Student: The target is a cupredoxin-like domain-containing protein from Actinomycetes.

Target sequence: MALELAGSPWAASRVAQTVGFSGAPADVAAATVVGGQQMAVITARTGSYSPENVQVRSGVPTTLVVQSVGAQGCVRSFVIRGEQKVLPVHGETRVELGVLQPGRLDYACGMGMYTGVITIV

Starting nanobody, numbered sequentially: QVQLQESGGGLVQPGGSLRLSCAASGSISSIIAMGWYRQVPGKERELVATITSRGRTLFADSARGRFTISRGNAKNTVYLQMNNLKPEDTAVYYCWSGESPDTMDLTWGQGTQVTVSS

Every structure and outcome here is a computed prediction, with no laboratory measurement behind it.

What happens in the first trial, F59L+P101V on the binder?

Tutor: The modelled interface improves, making this the incumbent. In CDR3, V101 keeps proline's backbone hydrogen bond to target C74 and adds packing against C74, M111, M113 and Y114, a largely hydrophobic patch that suits valine. Position 59 in CDR2 has no steady contact either way. The pose also shifts, so neither mutation earns sole credit.

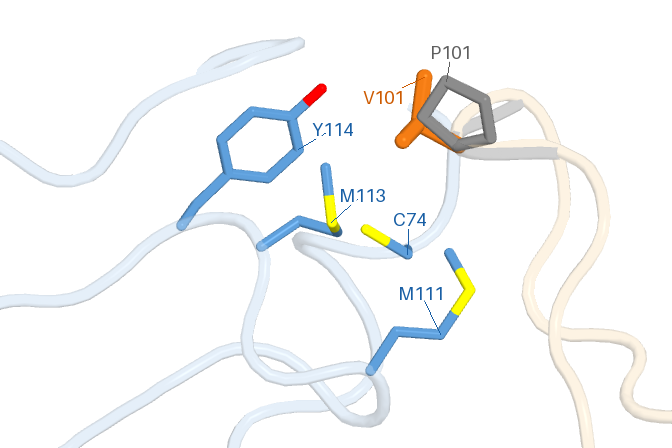
P101V beside target C74, M111, M113 and Y114, with the old side chain gray, the new one orange and target residues blue. Throughout, dashed lines are the polar contacts of just the one model drawn; the text goes by what most predictions agree on, which may be fewer bonds.

Student: What about I32L+T52N?

Tutor: The pair is predicted to be beneficial and is carried forward. In CDR1, L32 rests on target M111 as isoleucine did. In CDR2, N52 retains threonine's packing on target M113 and adds hydrogen bonds to the backbone of M111 and G112, plausibly because its amide reaches farther than a hydroxyl. In the shifted pose, binder T50 also bonds to the backbone of target G110.

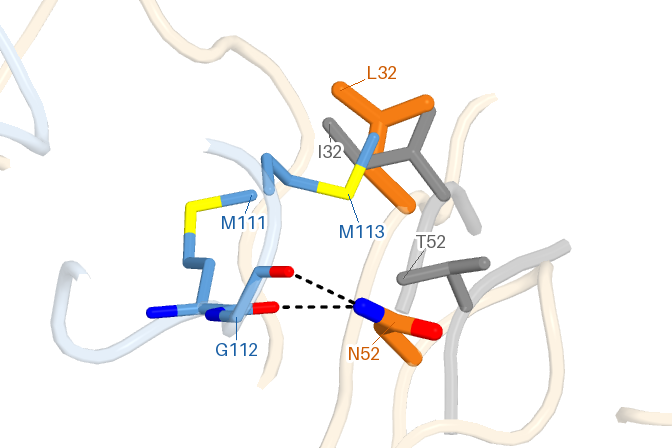
T52N and I32L near target M111, G112 and M113.

Student: And L58I+V101P?

Tutor: The modelled interface deteriorates sharply. Binder L58, in CDR2, lies against target V79, A108 and G110, whereas isoleucine keeps only A108. P101 holds the backbone bond to target C74 but packs only on M113. The pose moves, and binder N52 loses its bond to target M111.

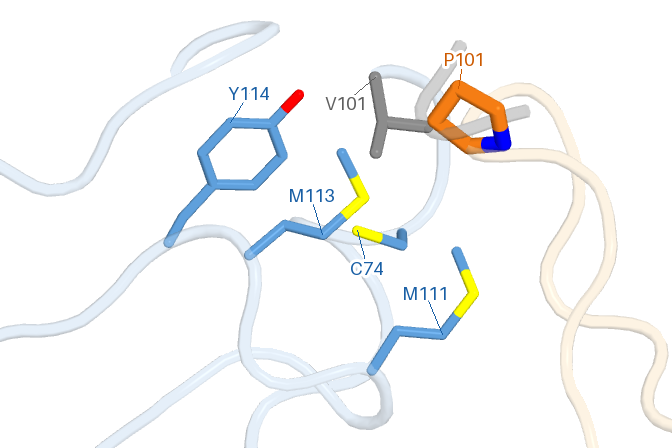
V101P with target C74, M111, M113 and Y114.

Student: Suppose T103V joins them, giving L58I+V101P+T103V?

Tutor: That is predicted to be strongly deleterious too. I58 merely grazes the target, P101 packs only on target Y114, and N52 again loses its bond to M111. Position 103 in CDR3 hardly reaches target G73 as either residue. Isoleucine branches closer to the backbone than leucine and may fit poorly at 58, though it isn't tested alone.

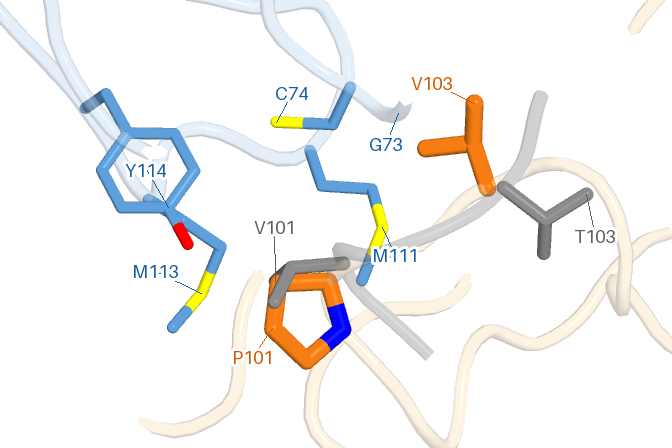
V101P and T103V alongside target G73, C74, M111, M113 and Y114.

Student: How does L32T+L58I+S100N fare?

Tutor: The modelled interface deteriorates. The smaller T32 gives up leucine's packing on target M111, I58 loses target A108, and N100 in CDR3 lacks even serine's faint touch on M111. Binder D102 gains packing on target T46 and a hydrogen bond to Y114, but the incumbent stays.

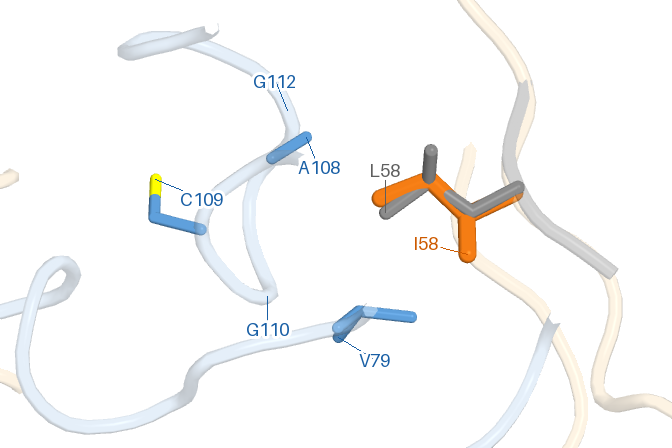
L58I among target V79, A108, C109, G110 and G112.

Student: What does L32T+T103V do?

Tutor: It is predicted to be highly deleterious. T32 only brushes target M111 and M113, and V103 stays marginal, near G73. Binder M104 trades target R76 and V86 for C74. These modest changes don't readily explain so large a drop.

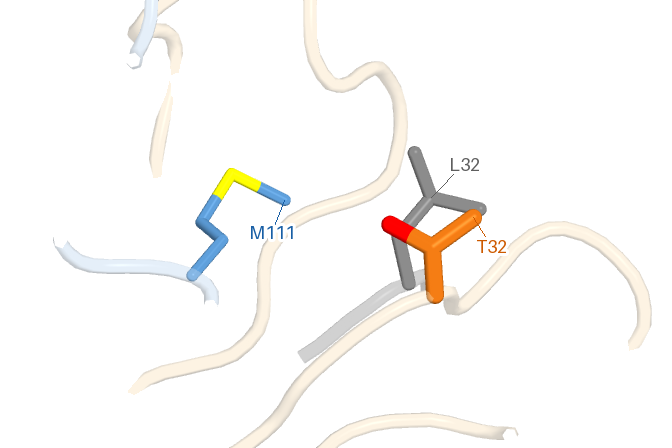
L32T next to target M111.

Student: And L32T+S100N+V101P?

Tutor: Here the modelled interface improves, and all three mutations enter the incumbent. T32 and N100 barely reach target M111. In a shifted pose, P101 keeps the backbone bond to target C74 and lays its ring against M111, M113 and Y114. Binder D102 again gains target T46 and Y114, as in the other variant with S100N, so N100 may help arrange the loop. Each mutation has also appeared in a losing combination, so context evidently matters.

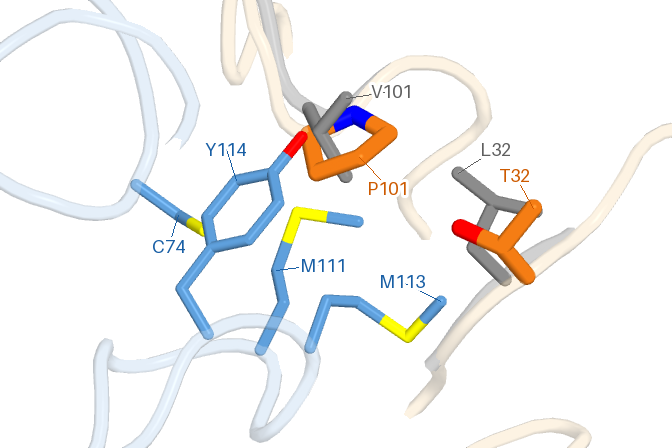
V101P and L32T with target C74, M111, M113 and Y114.

Student: What comes of L58F+M104P?

Tutor: The modelled interface deteriorates severely, leaving no reliable pose. In the incumbent, L58 sits on target A108 and G110, while M104 in CDR3 spans target G73, C74, S77 and M111. A phenyl ring might crowd the first site, and proline cannot reach as far as methionine, but this trial can't separate those effects.

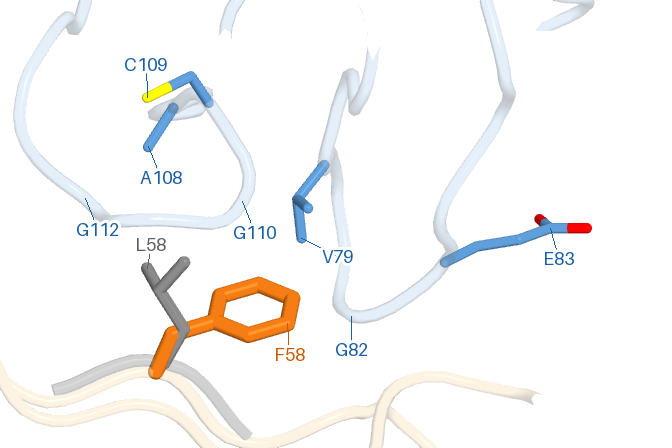
L58F laid onto the incumbent's pose, near target V79, G82, E83, A108, C109, G110 and G112.

Student: How about A33G+L58F+D102G?

Tutor: The prediction is strongly deleterious, again with no dependable placement. Besides enlarging residue 58, this removes the CDR1 methyl group that meets target M111 and the aspartate side chain at target T46 and Y114. The glycines may also loosen their loops.

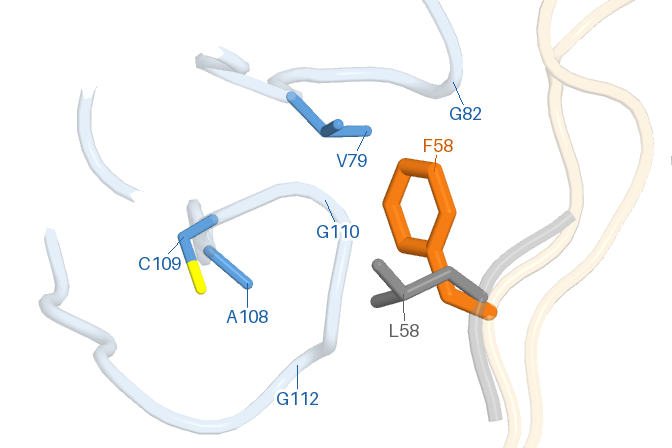
L58F superimposed on the incumbent's pose, with target V79, G82, A108, C109, G110 and G112.

Student: And R56M+L58F+T103I?

Tutor: A large deterioration of the modelled interface follows. R56, in CDR2, bonds to the backbone of target G112 and packs on G112 and T115. Methionine cannot donate that hydrogen bond and finds no steady contact. F58 keeps only target A108, and I103 remains peripheral. As the pose shifts, binder T50 and N52 also lose their bonds to the target backbone.

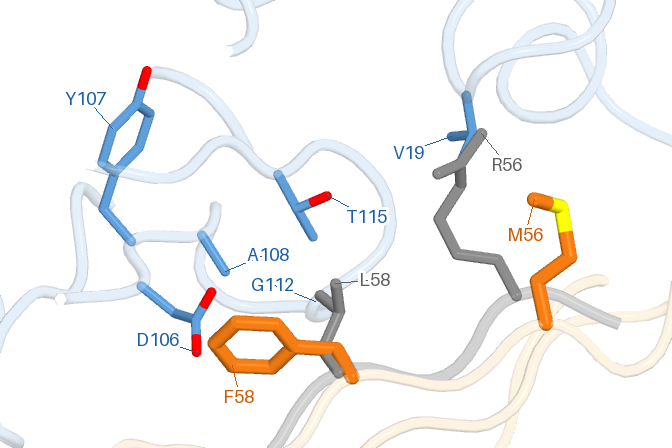
L58F and R56M, with the old binder laid onto the new pose, near target V19, D106, Y107, A108, G112 and T115.

Student: What happens with S53P+W96L+P101K?

Tutor: They are predicted to be very deleterious, and the binder's position becomes uncertain. S53 in CDR2 only skims target M113, but W96 in CDR3 packs on M111, and P101 covers M111, M113 and Y114. Shrinking the tryptophan and bringing a charge to that hydrophobic patch could both hurt, as could proline's constraint on CDR2.

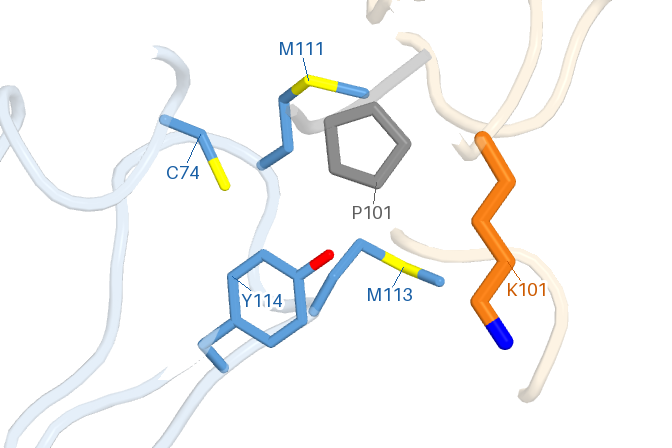
P101K laid onto the incumbent's pose, beside target C74, M111, M113 and Y114.

Student: What about N52R+G98E?

Tutor: The modelled interface deteriorates greatly, and no trustworthy pose emerges. Arginine can donate hydrogen bonds but is probably too long to mimic asparagine against the backbone of target M111 and G112. Glutamate adds bulk and charge in CDR3, where glycine just grazes M111.

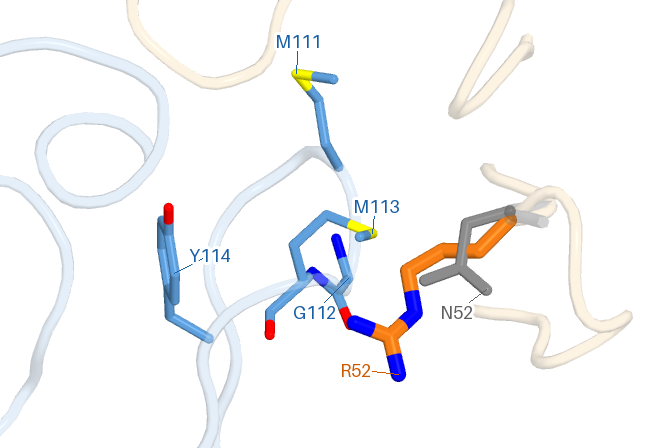
N52R superimposed on the incumbent's pose, with target M111, G112, M113 and Y114.

Student: And N52L+S53D?

Tutor: This too is predicted to be strongly deleterious, with no settled pose. Leucine is close to asparagine in size, but its side chain cannot hydrogen-bond to the target backbone. D53 may compound that by placing a charge near target M113.

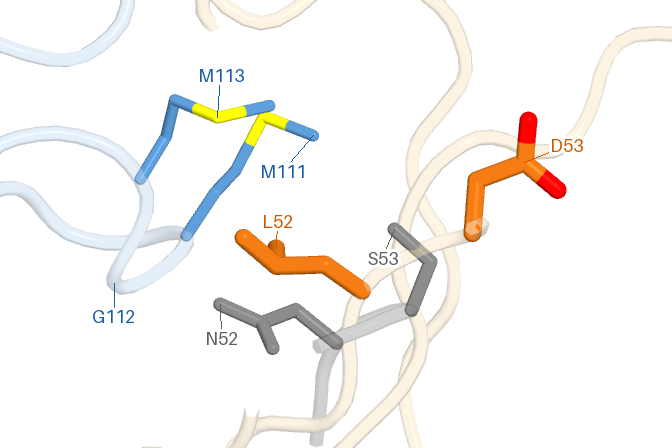
N52L and S53D near target M111, G112 and M113.

Student: How does A33L+N52I+L106Y turn out?

Tutor: The modelled interface deteriorates markedly as the pose moves. L33 adds target M113 to alanine's M111, and I52 packs on target F21 and M113. In CDR3, Y106 reaches target W10 and M111, where leucine had no steady contact. Yet the hydrogen bonds from position 52 vanish, as do binder T50's to target G110 and framework Y37's to target Q84. Extra hydrophobic contact apparently doesn't replace them.

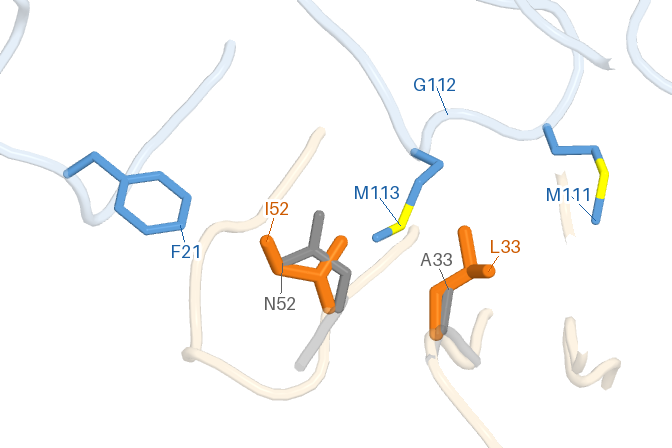
N52I and A33L, with the old binder laid onto the new pose, beside target F21, M111, G112 and M113.

Student: What of N52T+L58F+L59F?

Tutor: That combination is predicted to be heavily deleterious. T52 still packs on target M113 but lacks asparagine's backbone bonds. F58 keeps target A108 and swaps G110 for G112 and T115, while binder R56 loses its packing on G112, perhaps displaced by the ring. F59 gives up a faint touch on target G82.

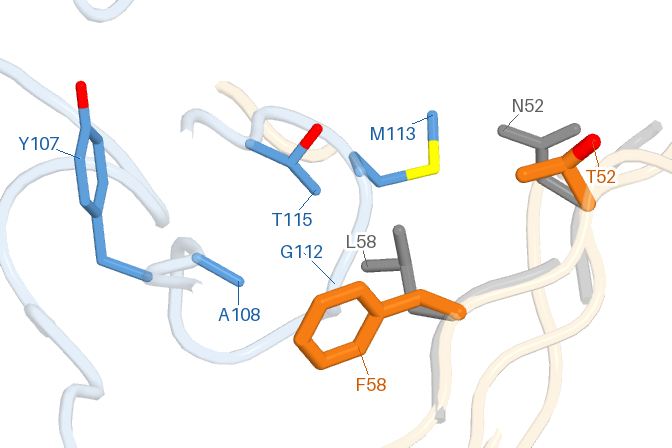
L58F and N52T, with the old binder laid onto the new pose, near target Y107, A108, G112, M113 and T115.

Student: And T50Q+L106V?

Tutor: The modelled interface deteriorates steeply, with no credible pose. L106 has no steady target contact to lose, so suspicion falls on T50 in CDR2, which bonds to the backbone of target G110 and packs on M111. Glutamine is also polar, but may be too long for that space.

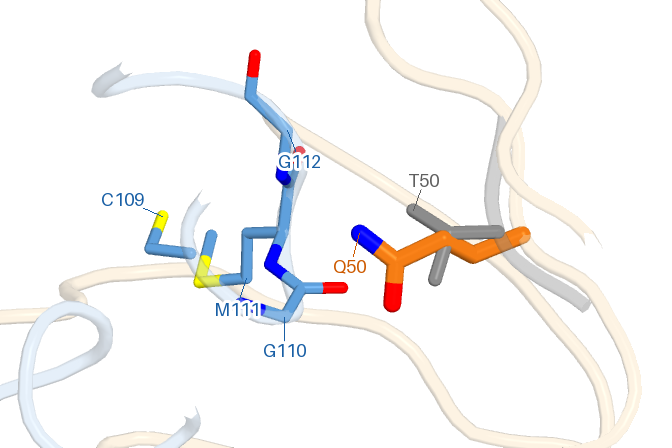
T50Q laid onto the incumbent's pose, by target C109, G110, M111 and G112.

Student: What does R54W+P101V give?

Tutor: A strongly deleterious prediction. V101 keeps proline's contacts. In CDR2, however, arginine barely meets target M113, whereas W54 packs on target V15 and A16. The pose shifts toward target W10, binder N52 loses its bond to M111, and binder D102 loses T46 and Y114. The tryptophan may be drawing the binder into a poorer arrangement.

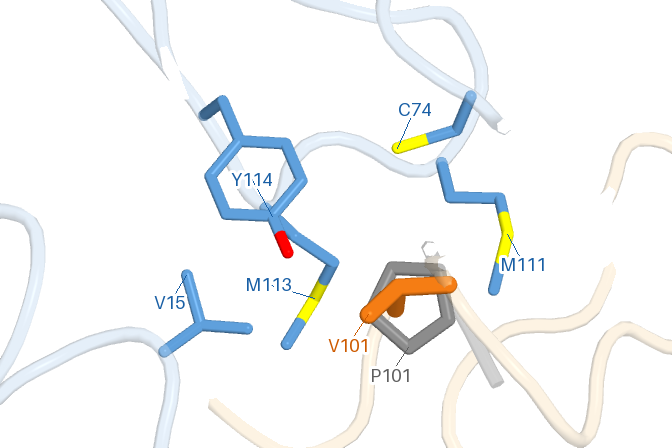
P101V, with the old binder laid onto the new pose, near target V15, C74, M111, M113 and Y114.

Student: How about R54G+M104P?

Tutor: It is predicted to be neutral, so the incumbent stays. G54 has no steady contact, and in a shifted pose P104 just brushes target G73, giving up methionine's broad packing. That packing seems dispensable here, which points to L58F as the likelier problem in L58F+M104P.

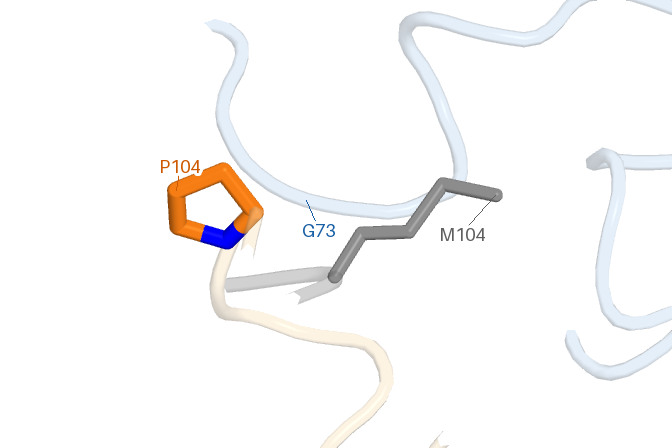
M104P beside target G73, with the old binder laid onto the new pose.

Student: And A33F+T50M+L59N?

Tutor: The modelled interface deteriorates drastically, and the binder can't be placed with confidence. A33 and T50 both sit against target M111, so larger residues probably crowd it. Methionine also lacks the hydroxyl that bonds to target G110. L59 had only slight contact to lose.

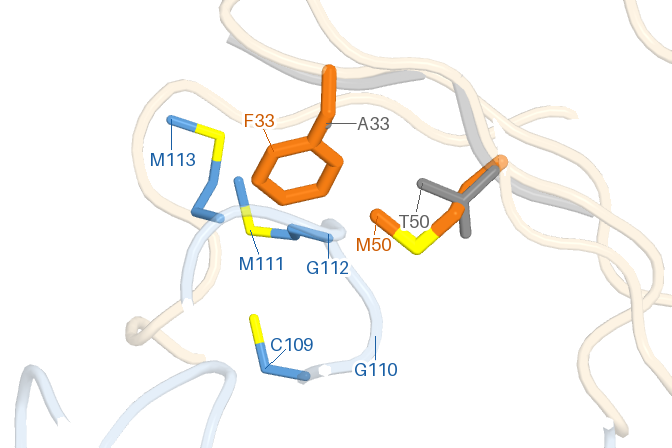
T50M and A33F superimposed on the incumbent's pose, with target C109, G110, M111, G112 and M113.

Student: Which design is best overall?

Tutor: The incumbent from the seventh trial, which differs from the start by I32T+T52N+F59L+S100N, with proline restored at 101. Its modelled interface is greatly improved and confidently predicted.

Final sequence: QVQLQESGGGLVQPGGSLRLSCAASGSISSITAMGWYRQVPGKERELVATINSRGRTLLADSARGRFTISRGNAKNTVYLQMNNLKPEDTAVYYCWSGENPDTMDLTWGQGTQVTVSS

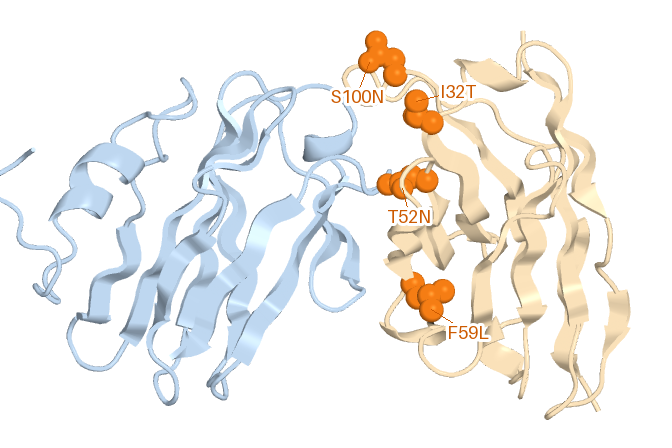
The whole final complex, with the target pale blue, the binder pale orange and side chains that differ from the start as orange spheres.

Student: So what does this target want from a binder?

Tutor: The predictions favor hydrophobic packing around target M111, M113 and Y114, together with hydrogen bonds to the backbone of target G110 to G112. On the binder, that means compact polar residues at T50 and N52, and R56 reaching target G112. A small A33 and an aromatic W96 meet target M111, and L58 covers target A108 and G110. Position 101 suits proline or valine, depending on its neighbors, while D102 bonds to target G73 and Y114. From the framework, Y37 and D61 add bonds to target Q84 and G82.

The predictions disfavor isoleucine or phenylalanine at binder position 58, replacing N52, enlarging A33 or T50, lysine at 101 and tryptophan at 54. All were tried alongside other mutations, so their individual effects remain inferences.